The target was a DUF2258 domain-containing protein from the TACK group of archaea, possibly a single domain of it: MPYELSSGLVIAGAYADKIRRTLFAQAKSINVSTDEVVRASAELNVVLYEILVNRLKIDKGDAVRIRIEYNVNDGKIEWLYGTLKIEAFKRINDEEVGKIVREIIAKAEELIKERLGR

The starting binder was a 125-residue nanobody: QVQLVESGGGSVQAGGSLRLSCAASGSKFKLLIWGWFRQAPGKEREGVAALNLLAGETYYADSVKGRFTVSLDNAKNTVYLQMNSLKPEDTALYYCAADVLVGFDLLREDQYQYWGQGTQVTVSA

Backbone model:
Amino acid sequence: MPYELSSGLVIAGAYADKIRRTLFAQAKSINVSTDEVVRASAELNVVLYEILVNRLKIDKGDAVRIRIEYNVNDGKIEWLYGTLKIEAFKRINDEEVGKIVREIIAKAEELIKERLGR
Amino acid sequence: QVQLVESGGGSVQAGGSLRLSCAASGSKFKLLIWGWFRQAPGKEREGVAALNLLAGETYYADSVKGRFTVSLDNAKNTVYLQMNSLKPEDTALYYCAADVLVGFDLLREDQYQYWGQGTQVTVSA
């Protein structure tokens, strides 16, 4: 039964370190050496960099969630690349968001009275 | 245990040149990114130059573009920072950094796991 590594939802700029730290945490329970965690993390990082940076052009402020399964054979991590799943999320422009927030809060009392009958 | 040792710091007159070196040892894995950082007294440490071996790219802070050049000697596992046309504002403690993982913004400190102790560069007017 394969193991699963999940970054959770992370700011894209932190993806490499999150993968490494998560794998270190899992390695404690699956008897894999520190050196093997570094090796496997570096291998996966090459693939993820090509996908996220070169092809998808993800910005460091965007968000990603990365999931991949792996086997452990004789203390070695074997990535199951066919199971790799990536969710990518583009950040809405902060100025655009801020404009809408300011517009709505400026009329918040009136809006609440209208919608809730107060 | 990866060790980074900087050398080549010193004092020089404005307009002069220095070449910093950073030799890496003890790494079982290829260091794919290298960075040079500097910290002037009373200021935060800032990224100066970086080399990304995975992408084959180099990056420079605007303040040093055209004056500084980063390079690597793979056989010696040593990165260099050639600093030309030095100015008094380049005075700082210069640090070498490296990592086996490649992130998005190689002029940021949080992209690097391994750090040297630093070498002082002083540029007099």

The site on the target combined helical residues, including Tyr15, Arg20, Asp35, Asn45 and Tyr49, with loops at positions 12–14 and 58–60. All three of the nanobody's binding loops, CDR1 to CDR3, touched it. Numbering runs sequentially along each chain rather than by an antibody scheme, and every change was to the binder. All structures and effects on binding were computed, not measured, and may be mistaken.

The first variant was Lys28Asn + Leu101Gln. Lys28 in CDR1 formed a salt bridge with the target's Asp35, while Leu101 in CDR3 lay against its Ala16, Arg20, Ser41, Ala42 and Asn45. The pair was inferior to the start by the score. Asn28 lost touch with the target, and Gln101 hydrogen-bonded to the Ala16 backbone but left Ser41 and Ala42. One polar bond probably could not repay the lost charge pair and packing.

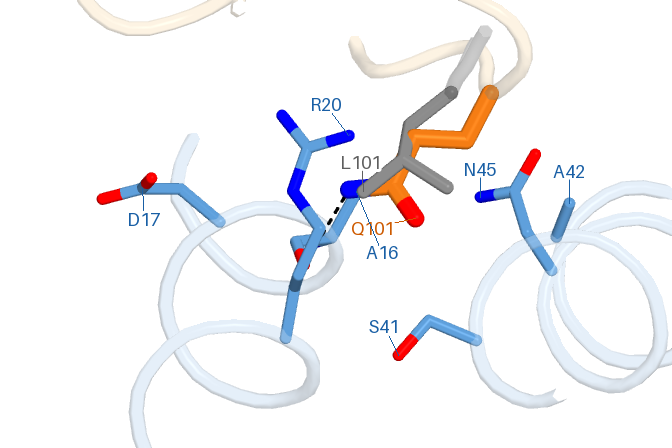
Leu101Gln beside the target's Ala16, Arg20 and Asn45, with the old side chain gray, the new one orange and target residues blue. The close-ups each come from a single predicted structure, whose polar contacts are dashed; only those that persist from model to model count as bonds in the text.

In Phe29Tyr + Gln111His, the CDR1 phenylalanine had rested on the target's Asp35, Val38 and Arg39, and the CDR3 glutamine had grazed its Gly13. By the score, this too was inferior. Tyr29 gained a hydrogen bond to the Asp35 backbone and His111 one to Asp17, so the contacts did not explain the loss.

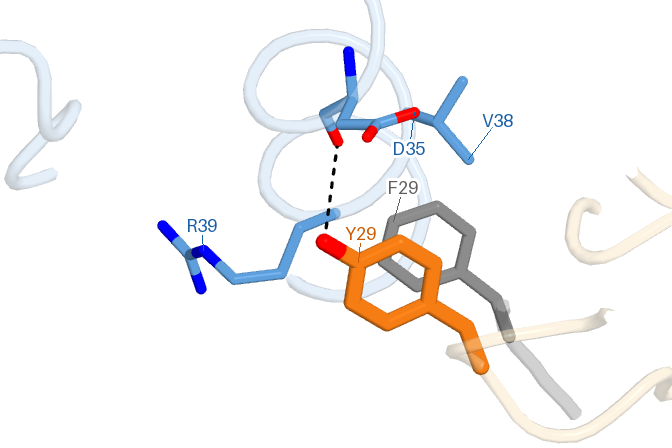
Phe29Tyr with the target's Asp35, Val38 and Arg39.

Next came Ala55Pro + Val102Thr + Phe104Trp. Ala55 in CDR2 brushed the target's Tyr49. In CDR3, Val102 packed against that tyrosine and made backbone hydrogen bonds to Tyr15 and Asn45, while Phe104 filled a pocket lined by the target's Ala12, Gly13, Tyr15, Val53 and residues 58–60. The score rated the variant far inferior, and no reliable complex was predicted. Tryptophan may have been too large, though a rigid proline or polar threonine could also have been responsible.

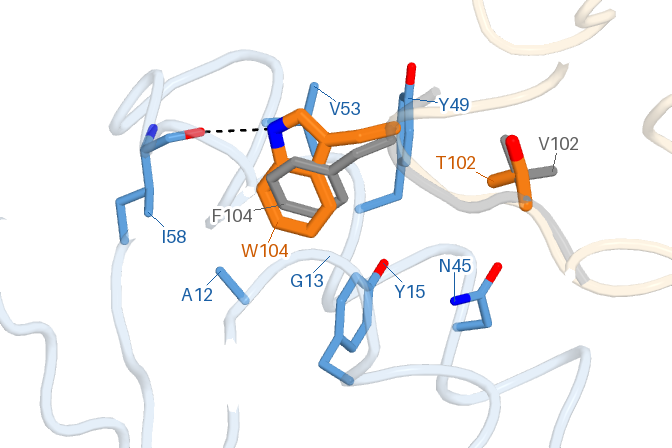
Phe104Trp and Val102Thr near the target's Tyr15, Asn45, Tyr49 and Val53.

Leu101Val + Phe104Leu shrank the residue lying between the target's Ala16 and Asn45 and the one filling the pocket. This was superior by the score and became the running best. Val101 kept Ala16, Ser41 and Asn45, and Leu104 kept most of the pocket apart from Ile58 and Asp59. Smaller nonpolar groups may have seated the loop more comfortably, but neither change was tested alone.

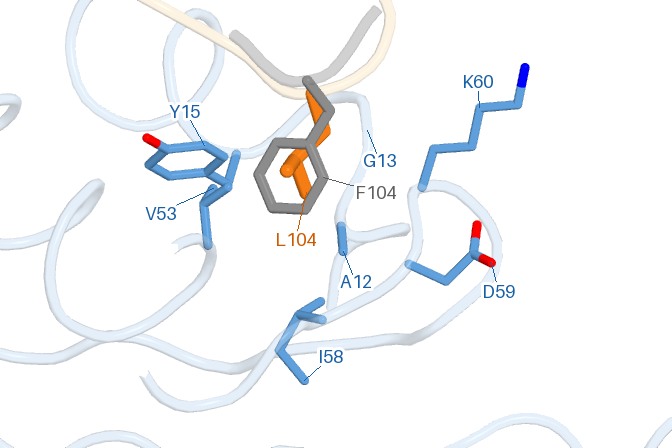
Phe104Leu among the target's Ala12, Tyr15, Val53 and Lys60.

Asn52Phe + Leu104Thr replaced a CDR2 asparagine hydrogen-bonded to the target's Tyr49, along with the new pocket leucine. It proved far inferior by the score, with no dependable binding mode. Phenylalanine could not supply that bond, and threonine was probably too short and polar for the pocket.

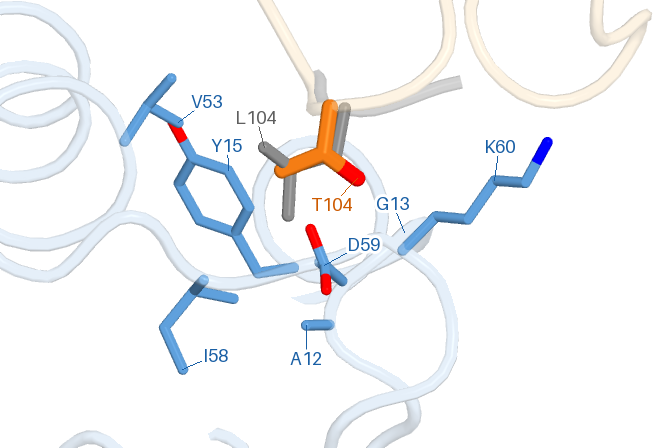
Leu104Thr among the target's Ala12, Tyr15, Val53 and Lys60.

Lys28Gln + Asp110Tyr + Gln111Asp altered the lysine paired with the target's Asp35, a CDR3 aspartate skimming its Asp17, and the glutamine now bonded to its Gly13 backbone. The result was far inferior by the score. Gln28 hydrogen-bonded to Asp35, Tyr110 hardly engaged, and Asp111 made a backbone hydrogen bond with Arg20. Losing the salt bridge and the Gly13 bond plausibly contributed.

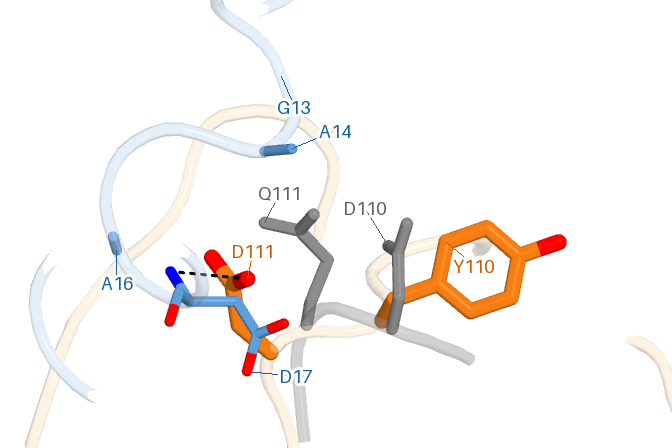
Gln111Asp and Asp110Tyr near the target's Gly13, Ala14, Ala16 and Asp17.

With Phe29Ser + Leu104Ile, the ring on the target's Asp35, Val38 and Arg39 was removed and the pocket leucine reshaped. The score judged this superior, making it the running best. Ser29 only brushed the target, and Ile104 touched Ala12, Tyr15, Asp59 and Lys60. Meanwhile the binder's Leu54 gained packing on Val46, and its Ala55 on Tyr49. The ring was evidently dispensable, and a small shift in seating may have helped CDR2.

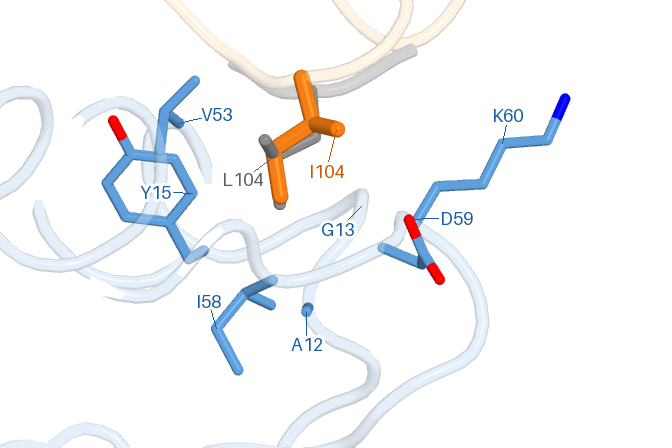
Leu104Ile with the target's Ala12, Tyr15, Asp59 and Lys60.

Gly103Ser + Ile104Met changed that pocket isoleucine and the preceding glycine, which lay lightly against the target's Tyr15, Ala16 and Tyr49. It was inferior by the score. Yet Ser103 bonded to the Gly13 backbone, and Met104 added Gly13, Val53 and Ile58 while leaving Asp59. The cost may have been in loop shape, since glycine allows backbone angles that other residues resist.

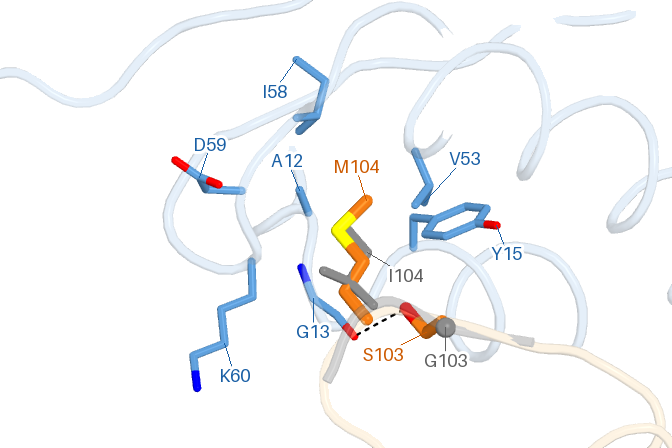
Ile104Met and Gly103Ser near the target's Gly13, Tyr15, Val53 and Ile58.

In CDR2, Asn52Ile + Leu54His replaced the hydrogen-bond partner of the target's Tyr49 and the leucine covering its Val46 and Tyr49. By the score, the pair was far inferior. Ile52 scarcely reached the tyrosine, His54 had no lasting contact, and the binder's Ala55 lost its packing too. CDR2 had largely let go, which likely explained the drop.

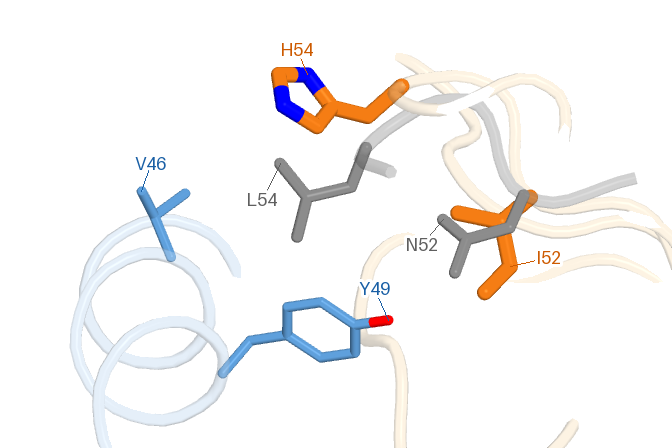
Leu54His and Asn52Ile beside the target's Val46 and Tyr49.

Gly103Ser + Ile104Met + Asp110Ser revisited the glycine near the target's Tyr15 and the pocket isoleucine, adding an aspartate that had no stable contact. This combination was inferior by the score. Ser103 again bonded to Gly13, Met104 again reached Val53 and Ile58, and Ser110 stayed clear of the target. Removing the charge did not rescue the earlier pair.

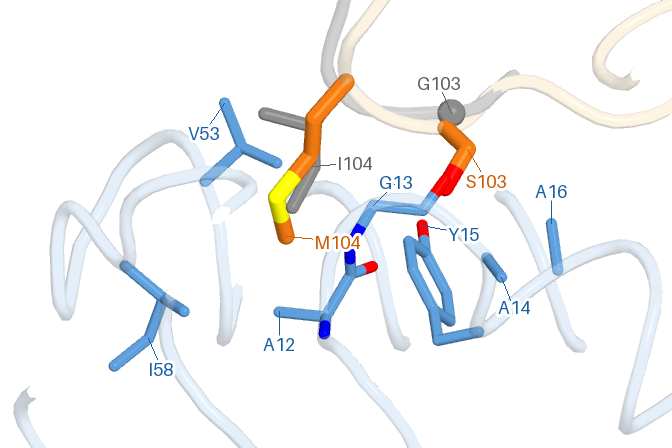
Ile104Met and Gly103Ser with the target's residues 12–16, Val53 and Ile58.

Asp99Glu + Val102Tyr lengthened the CDR3 aspartate salt-bridged to the target's Arg20 and enlarged the valine against its Tyr49. The score placed it far inferior, and the model found no convincing complex. A tyrosine may have pushed the backbone away from Tyr15 and Asn45, or the longer acid may have misaligned the bridge.

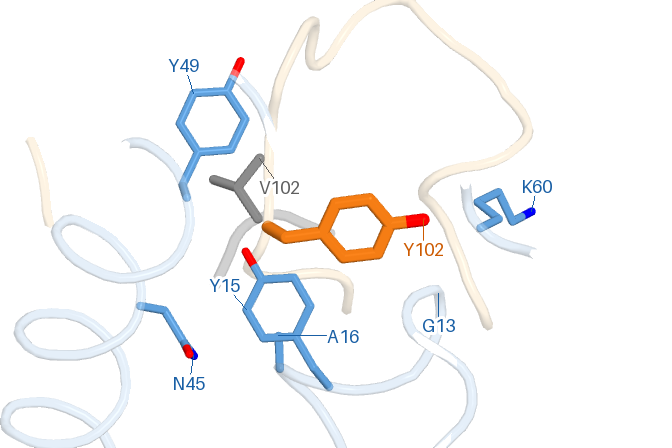
Val102Tyr near the target's Tyr15, Asn45 and Tyr49.

Val101Leu + Ile104Met exchanged the valine on the target's Ala16, Ser41 and Asn45 and the pocket isoleucine. It was about level by the score and was not kept. Leu101 regained Arg20 and Ala42, and Met104 reached as far as the target's Leu52. The extra contacts brought no net gain, although opposing effects could have cancelled.

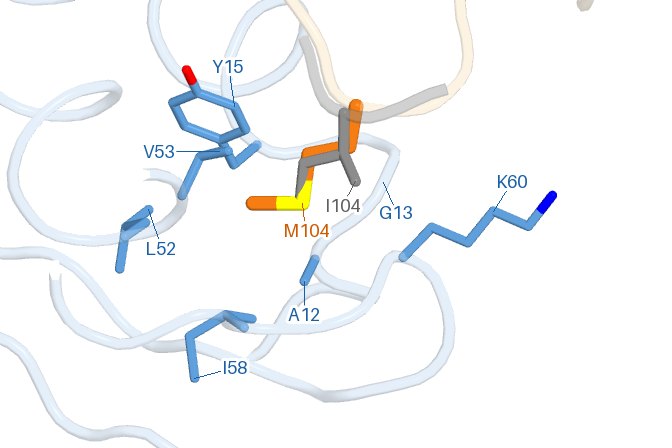
Ile104Met with the target's Tyr15, Leu52, Val53 and Ile58.

Tyr59Gly + Gly103Asp involved a CDR2 tyrosine with no regular target contact and the glycine beside the target's Tyr15 and Ala16. The variant came out inferior by the score. Asp103 hydrogen-bonded to the backbone of target residues 15–17, but the binder's Gln111 lost its bond to Gly13. Burying a charge may have been costly, or Tyr59 may have supported the nanobody's own structure.

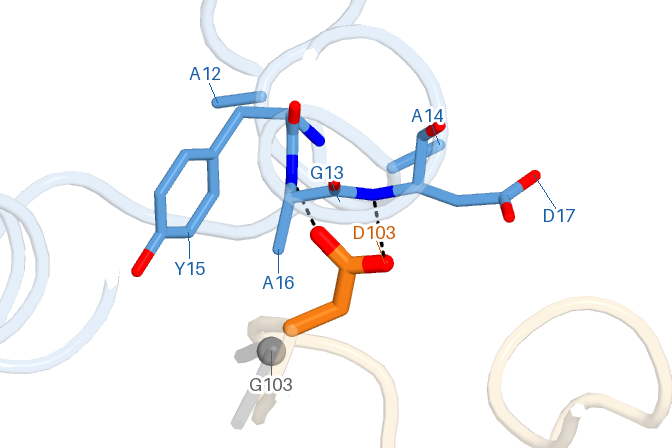
Gly103Asp beside the target's residues 12–17.

Leu54Ile + Gln111Arg changed the leucine on the target's Val46 and Tyr49 and the glutamine bonded to its Gly13. The score was essentially unchanged, so the running best stood. Ile54 held only Tyr49, and Ala55 lost its packing, while Arg111 kept the Gly13 bond and Ile104 gained a backbone bond there. Gains in CDR3 perhaps offset losses in CDR2.

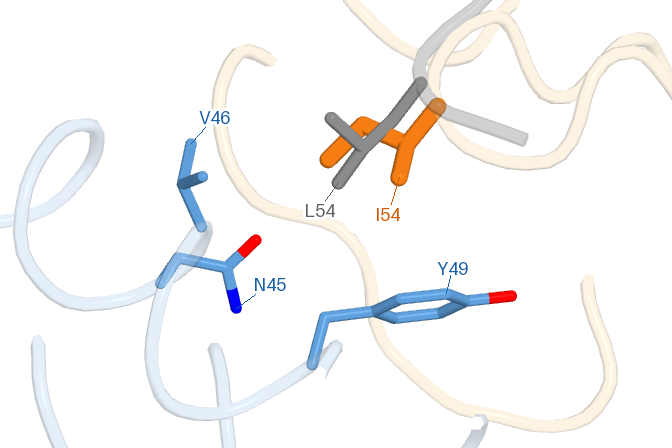
Leu54Ile near the target's Asn45, Val46 and Tyr49.

Ile33Leu + Ala55Gly + Ile104Met combined a CDR1 residue without steady target contact, the alanine on the target's Tyr49 and the pocket isoleucine. Superior by the score, it became the running best. Leu33 stayed off the interface and Gly55 only grazed Tyr49. Met104 reached the target's Leu52, Val53 and Ile58 and made a backbone bond with Gly13. The binder's Arg108 formed a salt bridge with Asp17, though Gln111 lost its Gly13 bond. Methionine had not won in other combinations, so the gain may have depended on its companions.

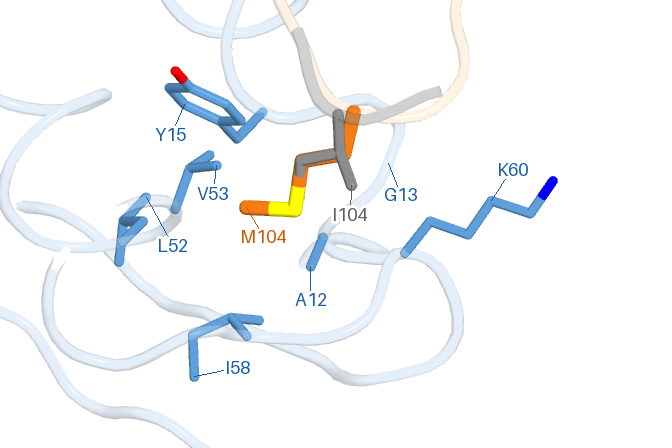
Ile104Met with the target's Gly13, Tyr15, Leu52, Val53 and Ile58.

Leu54Arg + Gly55Thr altered the leucine packed against the target's Tyr49 and the glycine beside it. This was far inferior by the score and gave no trustworthy pose. Arginine probably suited the nonpolar patch poorly, and a branched threonine may have strained the turn.

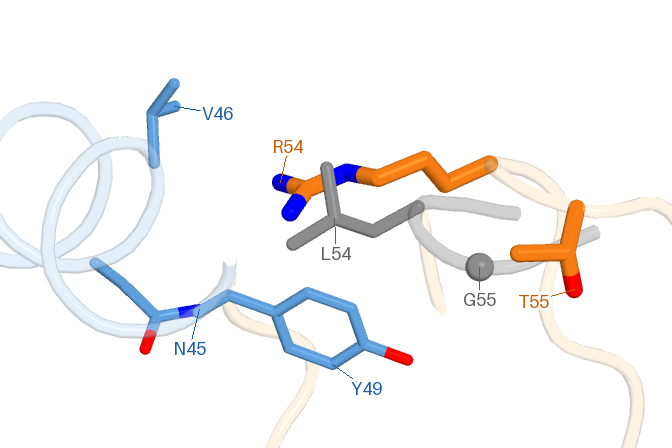
Leu54Arg and Gly55Thr near the target's Asn45, Val46 and Tyr49.

Ser29Ile + Gly103Leu enlarged two lightly touching residues, one near the target's Val38 and Arg39, the other near its Tyr15 and Ala16. The score found it far inferior, and the complex could not be modelled with confidence. Position 29 had once accommodated phenylalanine, so crowding at 103 seemed the likelier cause.

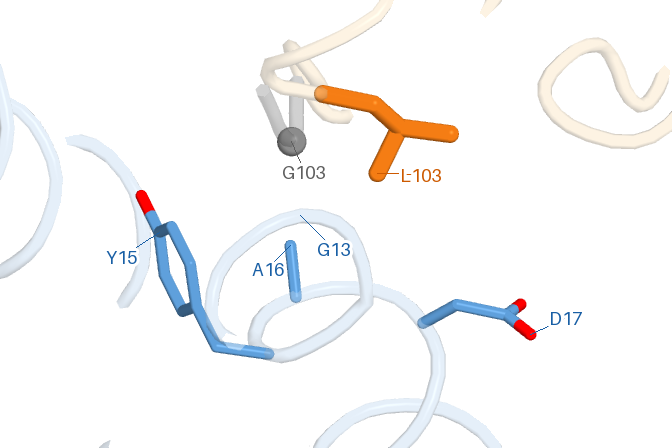
Gly103Leu near the target's Gly13, Tyr15, Ala16 and Asp17.

Lys28Ile + Gly103Thr + Arg108Asn replaced that same glycine and the partners of the target's Asp35 and Asp17. Again the outcome was far inferior by the score. Ile28 merely touched Asp35, Asn108 disengaged, and although Thr103 bonded to Gly13, Met104 lost its own bond there. The two missing salt bridges and a disturbed loop were plausible causes.

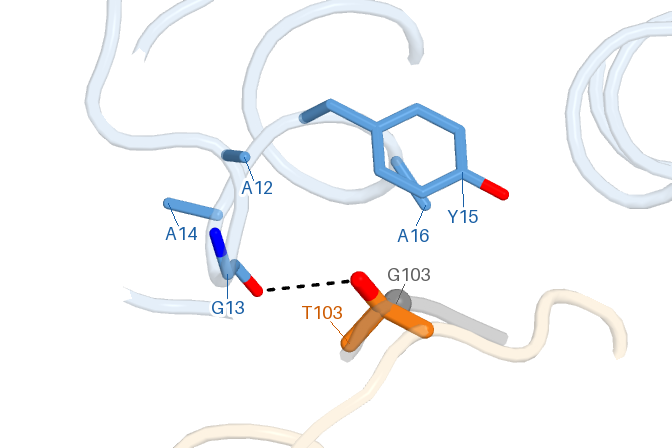
Gly103Thr beside the target's residues 12–16.

The best design overall, far superior to the start by the score and with a confidently predicted interface, carried Phe29Ser + Ile33Leu + Ala55Gly + Leu101Val + Phe104Met: QVQLVESGGGSVQAGGSLRLSCAASGSKSKLLLWGWFRQAPGKEREGVAALNLLGGETYYADSVKGRFTVSLDNAKNTVYLQMNSLKPEDTALYYCAADVVVGMDLLREDQYQYWGQGTQVTVSA

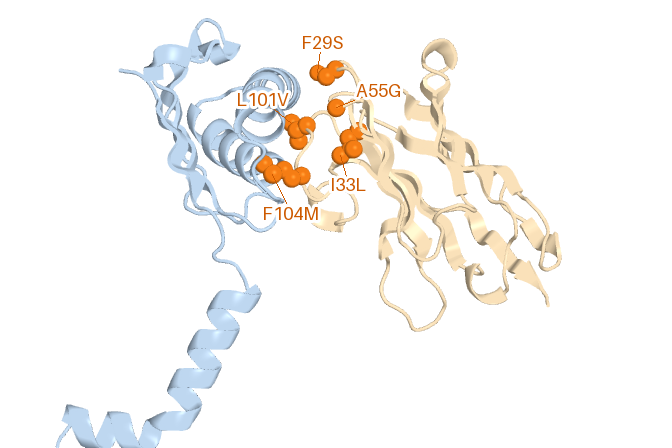
The whole final complex, with the target pale blue, the binder pale orange and side chains that differ from the start as orange spheres.

The predictions favored an interface carried mainly by CDR3. They preferred a medium-sized aliphatic residue at binder position 104, in the pocket around the target's Tyr15 and Val53, with methionine in the best combination. Valine or leucine suited 101, valine at 102 kept its backbone bonded to Tyr15 and Asn45, and glycine was preferred at 103. In CDR2, they favored Asn52 for its hydrogen bond to the target's Tyr49, leucine or isoleucine at 54, and a small residue at 55. Around this core, the binder's Lys28, Asp99, Asp105 and Arg108 paired with the target's Asp35, Arg20, Lys60 and Asp17, respectively.

The predictions disfavored removing the charge at 28, adding any tested side chain at 103, placing polar groups at 54, 101 or 104, and adding bulk at 52 or 102. Since changes always came in groups, these preferences were inferences, and extra contacts alone did not reliably improve predicted binding.